Biochemist: Our target is the TubC N-terminal docking domain-containing protein from a Bacillota bacterium, and the binder is a nanobody. Residue numbers simply count along each chain, with no antibody scheme.
Target sequence: MVQLNAEDIIRGLKRLKSLAKQDILISSRAPDPELWLKTATARKEKYEALITLVEEHGVQRAYQIALDDYASLVALVPPDSDGSLTYAKGEEQALEIFFKTLGLNGDTLQDARSNRVEVGGA
Starting nanobody: QVQLVESGGGLVQAGGSLRLSCAVSGRTLYSSVIGWFRQAPGKEREFVATIDWSTGTTLYADSVKGRFTISRDTAKNMVFLQMNSLKIEDTALYYCAVSLMSPGYKSSEEDYFIYWGQGTQVTVSS

Co-folded model of the target and the binder:
């Protein structure tokens, strides 16, 4: 279980949202503009949702809800005639990046805790 | 900006019917669950019904099964709650809410719902 500062997580999510908004703005220049636009839009919207969840329920509850959401994205239904499969890929990207952010923050907190233990026991 | 606008509330006699509407704007609903929650005075907000936007799968609170029907219009980005056989106990402020997380088996949990409307009042009189 990862224990992280909510303010740090929200700041990271806001940066990720800003990067997704940039990807939306430049999507017309991408090799596949419709794919880029739809996936970047899905990432932006997922980061907005995650910010709200962290603000309202804290990091641990937001993480639990994000895991449930991620598990629900496993089922892919072809063909992608309405763009829902492409959107789901963007959602998956956002959740995977969020989990990596939590892991990196968890590793940082773990290092700080290890230093405290070494002072006491070393 | 995501907006949810409820309408259709009002005063109705017990045994009567009302149809609530929720218009959702400002985003796509591909992986969304949309639901109705209600809060009576002095009580905690409670789950009423949800619909999975993509599949149309519905879930109902036991207290409303057989009386309420949730439905959607994917072309208009709207969700509806048909309320029949209304009881005094159904008196509450009714909220439309959207979950951008697709919780599957946990779609009745309020924490999964991120965007909320202001609510529409339903008052059932004897």
């Amino acid at each position: 279980m990862v224990q992280l500062n909510a303010e740090d997580i929200i700041r990271g999510l806001k940066r990720l949202k800003s990067l997704a908004k940039q990807d939306i703005l430049i999507s017309s220049r991408a090799p596949d503009p419709e794919l880029w636009l739809k996936t970047a839009t899905a990432r932006k919207e997922k980061y907005e949702a995650l910010i709200t969840l962290v603000e309202e329920h804290g990091v641990q509850r937001a993480y639990q809800i994000a895991l449930d959401d991620y598990a629900s994205l496993v089922a892919l239904v072809p063909p992608d005639s309405d763009g829902s499969l492409t959107y789901a890929k963007g959602e998956e990207q956002a959740l995977e990046i969020f989990f990596k952010t939590l892991g990196l923050n968890g590793d940082t907190l773990q290092d700080a805790r290890s230093n405290r233990v070494e002072v006491g026991g070393a | 900006q995501v907006q949810l606008v409820e309408s259709g509330g009002g005063l109705v006699q017990a045994g009567g019917s009302l149809r609530l509407s929720c218009a959702v704007s400002g985003r796509t609903l591909y992986s969304s669950v949309i639901g109705w929650f209600r809060q009576a005075p002095g009580k905690e907000r409670e789950f009423v019904a949800t619909i999975d936007w993509s599949t149309g799968t519905t879930l109902y609170a036991d207290s409303v099964k057989g009386r309420f029907t949730i439905s959607r219009d994917t072309a208009k980005n709207m969700v509806f709650l048909q309320m029949n056989s209304l009881k005094i106990e159904d008196t509450a402020l009714y909220y439309c809410a959207v979950s951008l997380m697709s919780p599957g088996y946990k779609s009745s949990e309020e924490d999964y719902f991120i965007y909320w409307g202001q609510g529409t009042q339903v008052t059932v009189s004897s």
Where does the nanobody sit?

Structural biologist: On a mostly helical face of the target. CDR3 covers a greasy patch around the target's Ala49, Leu53 and Ile65, edged by charged residues: Lys46, Arg61, Asp68 and Asp69. CDR1 reaches Glu45, Tyr87 and Glu91. Structures and binding calls here are all computed, and no experiment stands behind them.

Biochemist: Would S54R, in CDR2, help or hurt the interaction with the target?

Structural biologist: Help, by prediction, and plainly. Ser54 has no steady target contact, while Arg54 packs against the target's Leu76. I infer that the longer side chain reaches a surface serine cannot. Elsewhere, the binder's Arg27 gains a salt bridge with Glu48, while Leu100 loses Ala49. S54R joins the template.

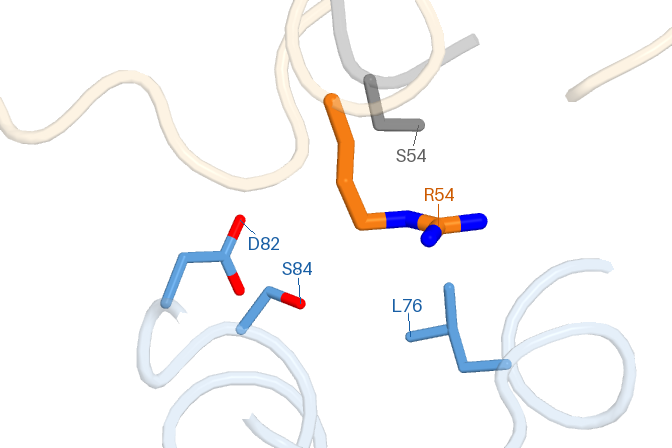
Close-up of S54R, with the old side chain in gray, the new one in orange and the target's Leu76, Asp82 and Ser84 in blue. Throughout, dashed lines are the polar contacts of just the one model drawn; some don't hold up in repeat predictions, and the text doesn't count them.

Biochemist: Quick sanity check on K106P, in CDR3: gain, loss, or wash?

Structural biologist: A large predicted loss. Lys106 packs on the target's Asp68 and forms a salt bridge with it; Pro106 touches nothing steadily. Thr28 in CDR1 also loses its hydrogen bond to Glu45. The lost charge pairing is the visible change, but proline also stiffens the backbone, and that may matter more. The template keeps Lys106.

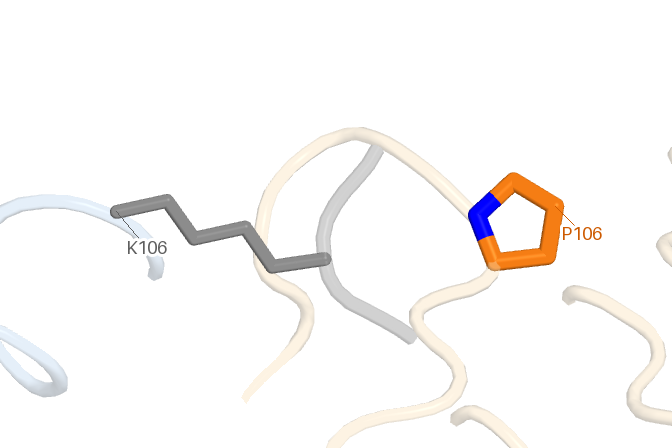
Close-up of K106P, the old binder laid onto the new pose, with no target residue close enough to be drawn.

Biochemist: For binding to the target, is the S31D + P103R variant an upgrade or a downgrade?

Structural biologist: Neither; the model expects a sideways move. In CDR1, Ser31 hydrogen-bonds to the target's Glu91, whereas Asp31 puts a second negative charge near it, which is probably unfavorable. In CDR3, Pro103 makes only marginal contact, while Arg103 packs on Val74 and Val119. The whole pose shifts too, so I can't assign separate effects. The template stays as it was.

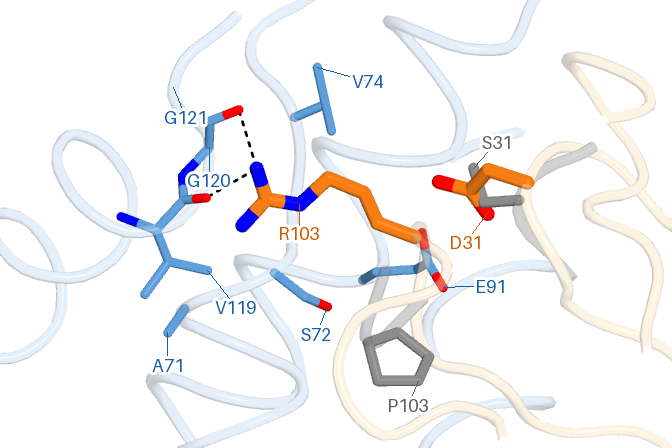
Close-up of S31D + P103R, the old binder laid onto the new pose, with target residues including Ser72, Val74, Glu91 and Val119.

Biochemist: Judge the R27A + D111H variant: does binding to the target drop?

Structural biologist: Yes, it is predicted to drop a long way. Arg27 in CDR1 packs on Glu45 and has a salt bridge with Glu48; Ala27 keeps little of that. Asp111 in CDR3 packs on His57 and pairs with Arg61, while His111 only packs on Arg61 and Ile65. The binder's Glu109 loses its own salt bridge with Arg61. Losing negative charge beside Arg61 is a likely cost, but the two substitutions aren't separated. Neither is kept.

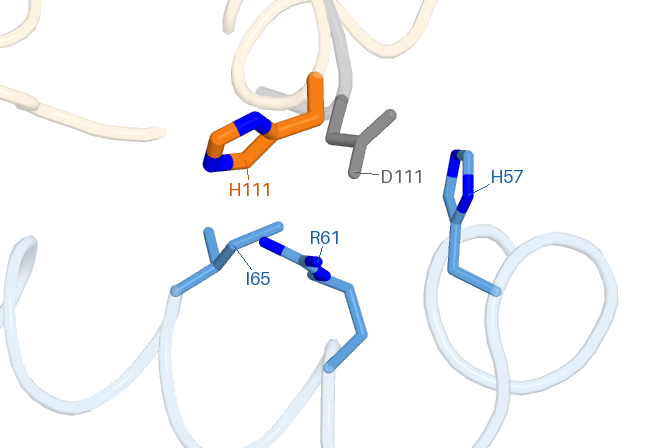
Close-up of D111H, with the target's His57, Arg61 and Ile65.

Biochemist: Is it true, as my colleague thinks, that the M101I + P103S variant binds the target more poorly than the template? I would value your opinion.

Structural biologist: No, it is predicted to bind more strongly, by a plain margin. The contacts don't explain why. Met101 packs on Lys46, Ala49, Leu50, Leu53 and Asp69; Ile101 keeps only Asp69 and adds Asp68. Position 103 touches the target lightly either way. CDR1 even loses polar contacts, including Arg27's salt bridge with Glu48. Both CDR3 substitutions enter the template, with credit undivided.

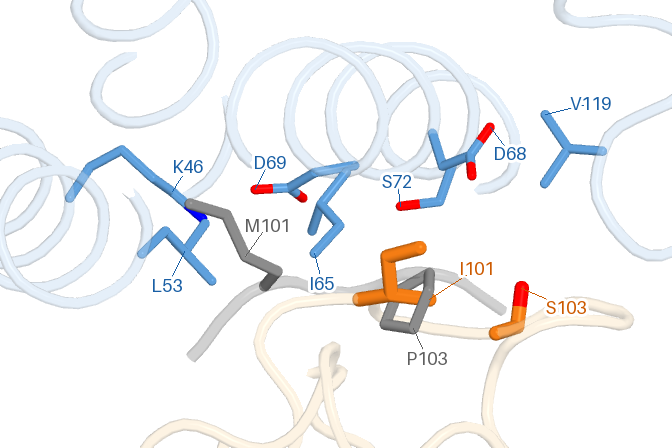
Close-up of M101I + P103S, with target residues including Lys46, Leu53, Asp68, Asp69 and Ser72.

Biochemist: Does Y105R, also in CDR3, improve binding, or is it a liability?

Structural biologist: Neither; it comes out neutral in the predictions. Tyr105 has no steady target contact, and nor does Arg105. Small gains appear elsewhere, such as Arg54 packing on Leu76, but they don't change the verdict. Tyr105 stays.

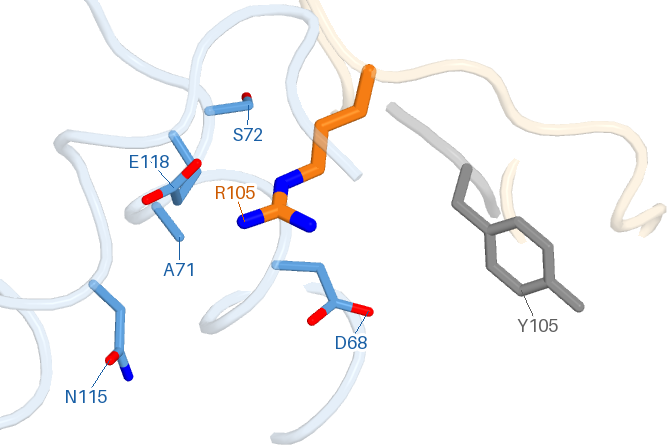
Close-up of Y105R, the old binder laid onto the new pose, with target residues including Asp68, Ser72 and Glu118.

Biochemist: Would L100F + I114V, both in CDR3, help or hurt the interaction with the target?

Structural biologist: Help, and plainly, according to the model. Leu100 packs on Lys46, Leu53 and Asp69. Phe100 keeps those and adds Ala49, Leu50, Ile65, Ala66 and Leu95, plus a backbone hydrogen bond to Lys46. Its larger aromatic side chain probably suits this greasy patch. Val114 keeps Leu53 but gives up Ala49, which the binder's Tyr115 now contacts. Phe100 looks the likelier source of the gain, though the pair was tested together. Both join the template.

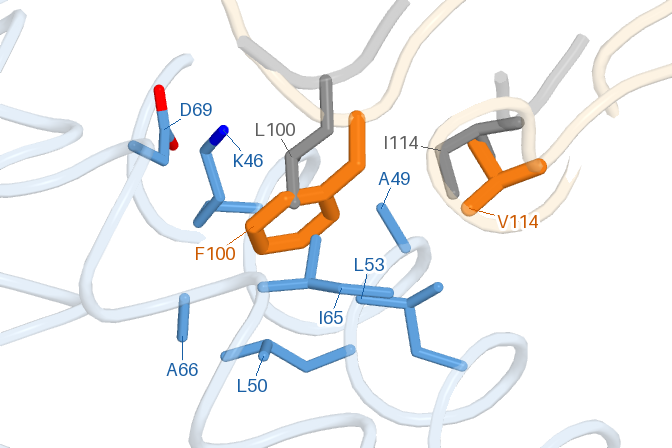
Close-up of L100F + I114V, with target residues including Lys46, Ala49, Leu50, Leu53 and Ile65.

Biochemist: Quick sanity check on F100V + Y112W: gain, loss, or wash?

Structural biologist: Loss, and a large one by prediction. Val100 retains the backbone hydrogen bond to Lys46 but packs only on Ala49, so most of the greasy contact goes. Trp112 still packs on Ile65 and Asp68, as Tyr112 does, but loses the hydrogen bond to Asp68. Either change could hurt, and this variant can't apportion the damage. The template keeps Phe100 and Tyr112.

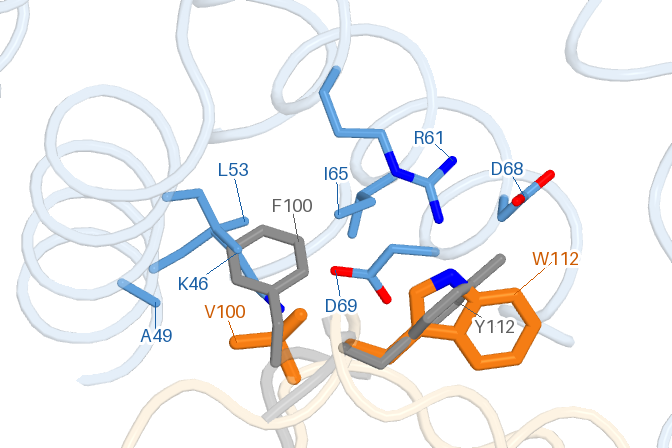
Close-up of F100V + Y112W, with target residues including Lys46, Ala49, Leu53, Ile65 and Asp68.

Biochemist: For binding to the target, is the T57S + F100L variant an upgrade or a downgrade?

Structural biologist: A downgrade, plain but not drastic, in the predictions. Position 57, in CDR2, has no steady target contact with either residue. Leu100 keeps only Ala49 from Phe100's broad set, so the smaller side chain is the likelier problem. Lys106 regains its salt bridge with Asp68, yet that doesn't rescue the variant. Neither substitution is kept.

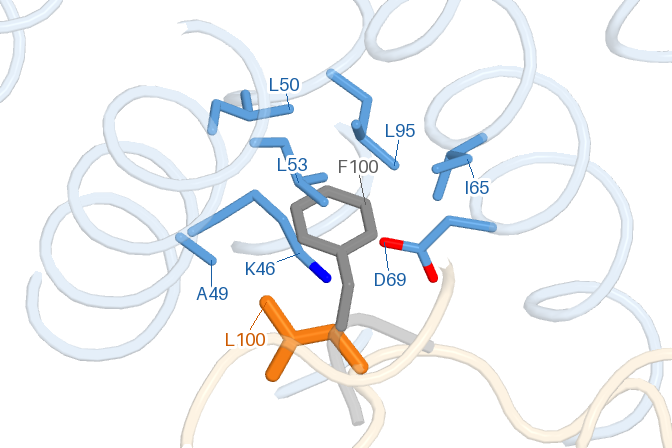
Close-up of F100L from the T57S + F100L variant, with target residues including Lys46, Ala49, Leu50, Leu53 and Leu95.

Biochemist: Judge the S103H + Y112L variant: does binding to the target drop?

Structural biologist: Yes, and the predicted drop is large. Ser103 makes a backbone hydrogen bond to Ser72; His103 packs on that residue instead. Leu112 still packs on Ile65 but loses both the packing and the hydrogen bond with Asp68. Leucine has no polar group to replace tyrosine's hydroxyl, a plausible part of the cost, though His103 may contribute. The template is unchanged.

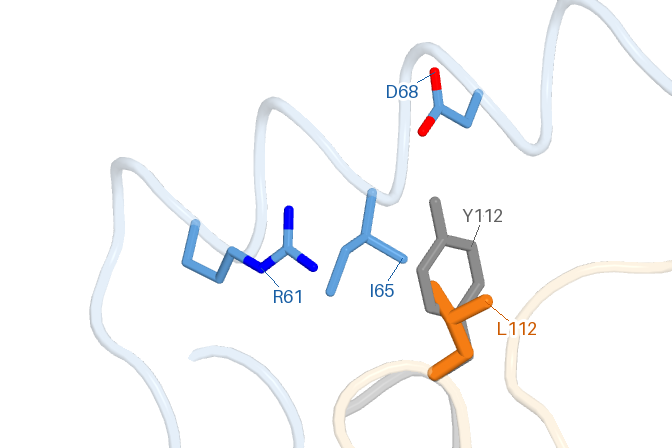
Close-up of Y112L from the S103H + Y112L variant, with the target's Arg61, Ile65 and Asp68.

Biochemist: Is my colleague right that the D52E variant, changed in CDR2, binds the target more poorly than the template?

Structural biologist: No, predicted binding is comparable. Neither Asp52 nor Glu52 has a steady target contact, and the charge is the same, so a flat result is unsurprising. Asp52 stays.

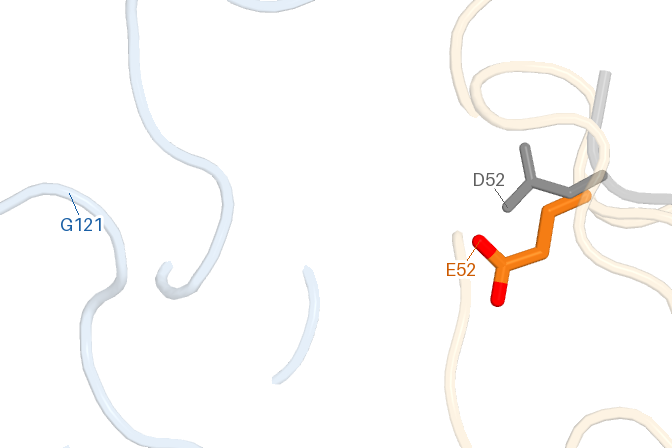
Close-up of D52E, with the target's Gly121.

Biochemist: Does F100L + E109D improve binding, or is it a liability?

Structural biologist: It's a liability in the predictions, of plain size. Leu100 packs on Ala49 and Leu53 but loses the rest of Phe100's contacts. Asp109 preserves Glu109's salt bridge with Arg61. Thr28 also loses its contacts with Glu45 and Tyr87. Leu100 has now accompanied two weaker variants, which points toward the smaller side chain without isolating it. Phe100 and Glu109 remain.

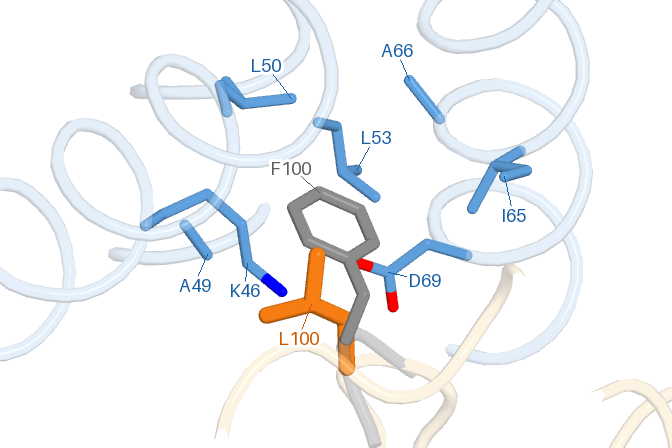
Close-up of F100L from the F100L + E109D variant, with target residues including Lys46, Ala49, Leu50, Leu53 and Ile65.

Biochemist: Would Y30H + Y112W help or hurt the interaction with the target?

Structural biologist: Hurt, and badly, the model says. In CDR1, Tyr30 hydrogen-bonds to Lys38 and packs on Lys38, Ser84 and Tyr87; His30 keeps only Tyr87. In CDR3, Trp112 again keeps its packing but not the hydrogen bond to Asp68. Both losses plausibly matter, and their shares are unknown. Both tyrosines stay.

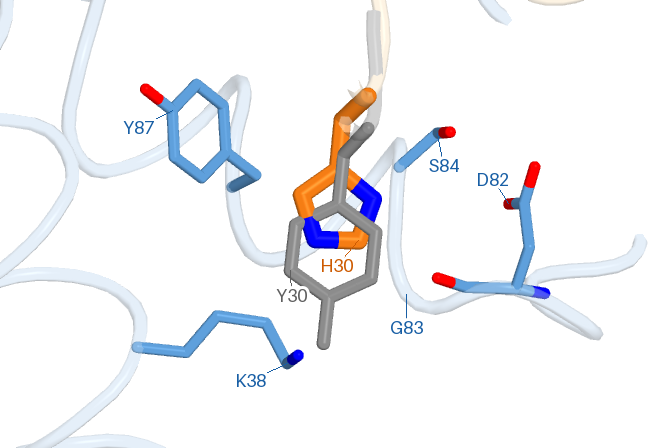
Close-up of Y30H from the Y30H + Y112W variant, with the target's Lys38, Asp82, Gly83, Ser84 and Tyr87.

Biochemist: Quick sanity check on K106R: gain, loss, or wash?

Structural biologist: A wash, as predicted. In the current template Lys106 only grazes Val119, while Arg106 forms a salt bridge with Asp68. That extra pairing brings no visible benefit; perhaps it is too exposed to count for much. Lys106 stays.

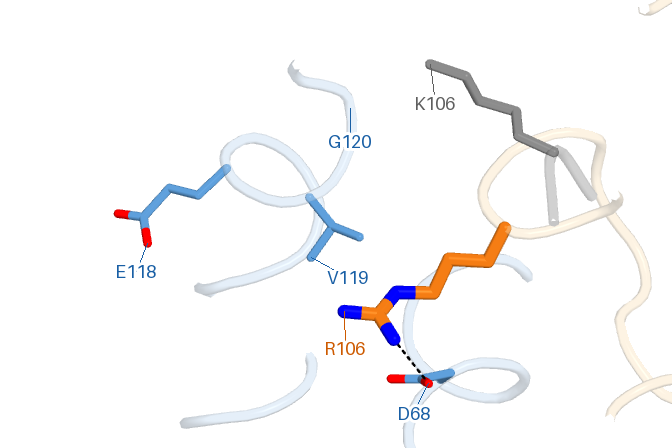
Close-up of K106R, with the target's Asp68, Glu118, Val119 and Gly120.

Biochemist: For binding to the target, is the S103A + K106L variant an upgrade or a downgrade?

Structural biologist: Neither; predicted binding holds level. Ala103 loses the backbone hydrogen bond to Ser72 but packs on Leu76. Leu106 has no steady contact, little different from Lys106. A positive charge at 106 therefore seems dispensable, which makes proline's stiffness the better suspect in K106P. The template doesn't change.

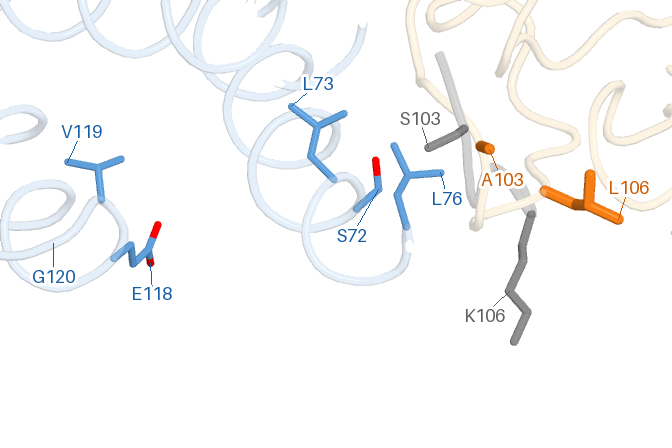
Close-up of S103A + K106L, with target residues including Ser72, Leu73, Leu76 and Val119.

Biochemist: So which design finishes on top?

Structural biologist: The template carrying S54R, L100F, M101I, P103S and I114V, predicted to be far better than the start.
Final nanobody: QVQLVESGGGLVQAGGSLRLSCAVSGRTLYSSVIGWFRQAPGKEREFVATIDWRTGTTLYADSVKGRFTISRDTAKNMVFLQMNSLKIEDTALYYCAVSFISSGYKSSEEDYFVYWGQGTQVTVSS

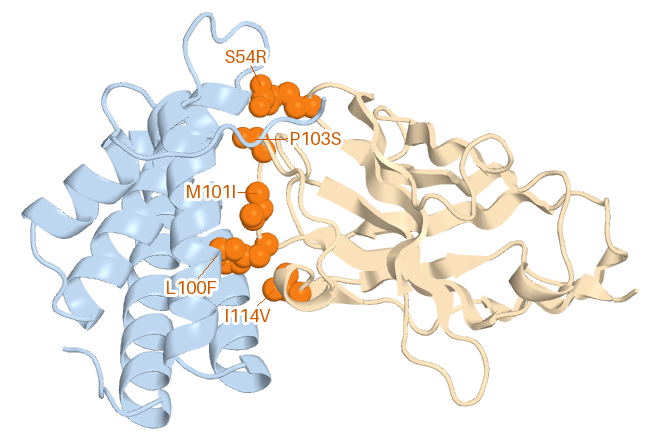
The whole final complex, with the target in pale blue, the binder in pale orange and the side chains that differ from the start as orange spheres.

Biochemist: What does this target want from a binder?

Structural biologist: The predictions favor a large aromatic side chain at 100, set into the patch formed by Ala49, Leu50, Leu53, Ile65, Ala66 and Leu95. Leucine and valine there always accompany weaker variants. They also favor tyrosine at 112, which packs on Ile65 and hydrogen-bonds to Asp68, and tyrosine at 30, near Lys38, Ser84 and Tyr87. Keep negative charge at 109 and 111 facing Arg61, and arginine at 27 near Glu45. Because the changes at 27, 30, 111 and 112 were only tested in pairs, their individual weights remain uncertain.

Arginine at 54 is favored on its own evidence, although its Leu76 contact isn't steady in the final pose. Isoleucine at 101 with serine at 103 is favored as a pair, for reasons the contacts don't show. Avoid proline at 106, where lysine, arginine and probably leucine are all tolerated. Changes at 52 and 105, which don't touch the target, look unlikely to repay much effort.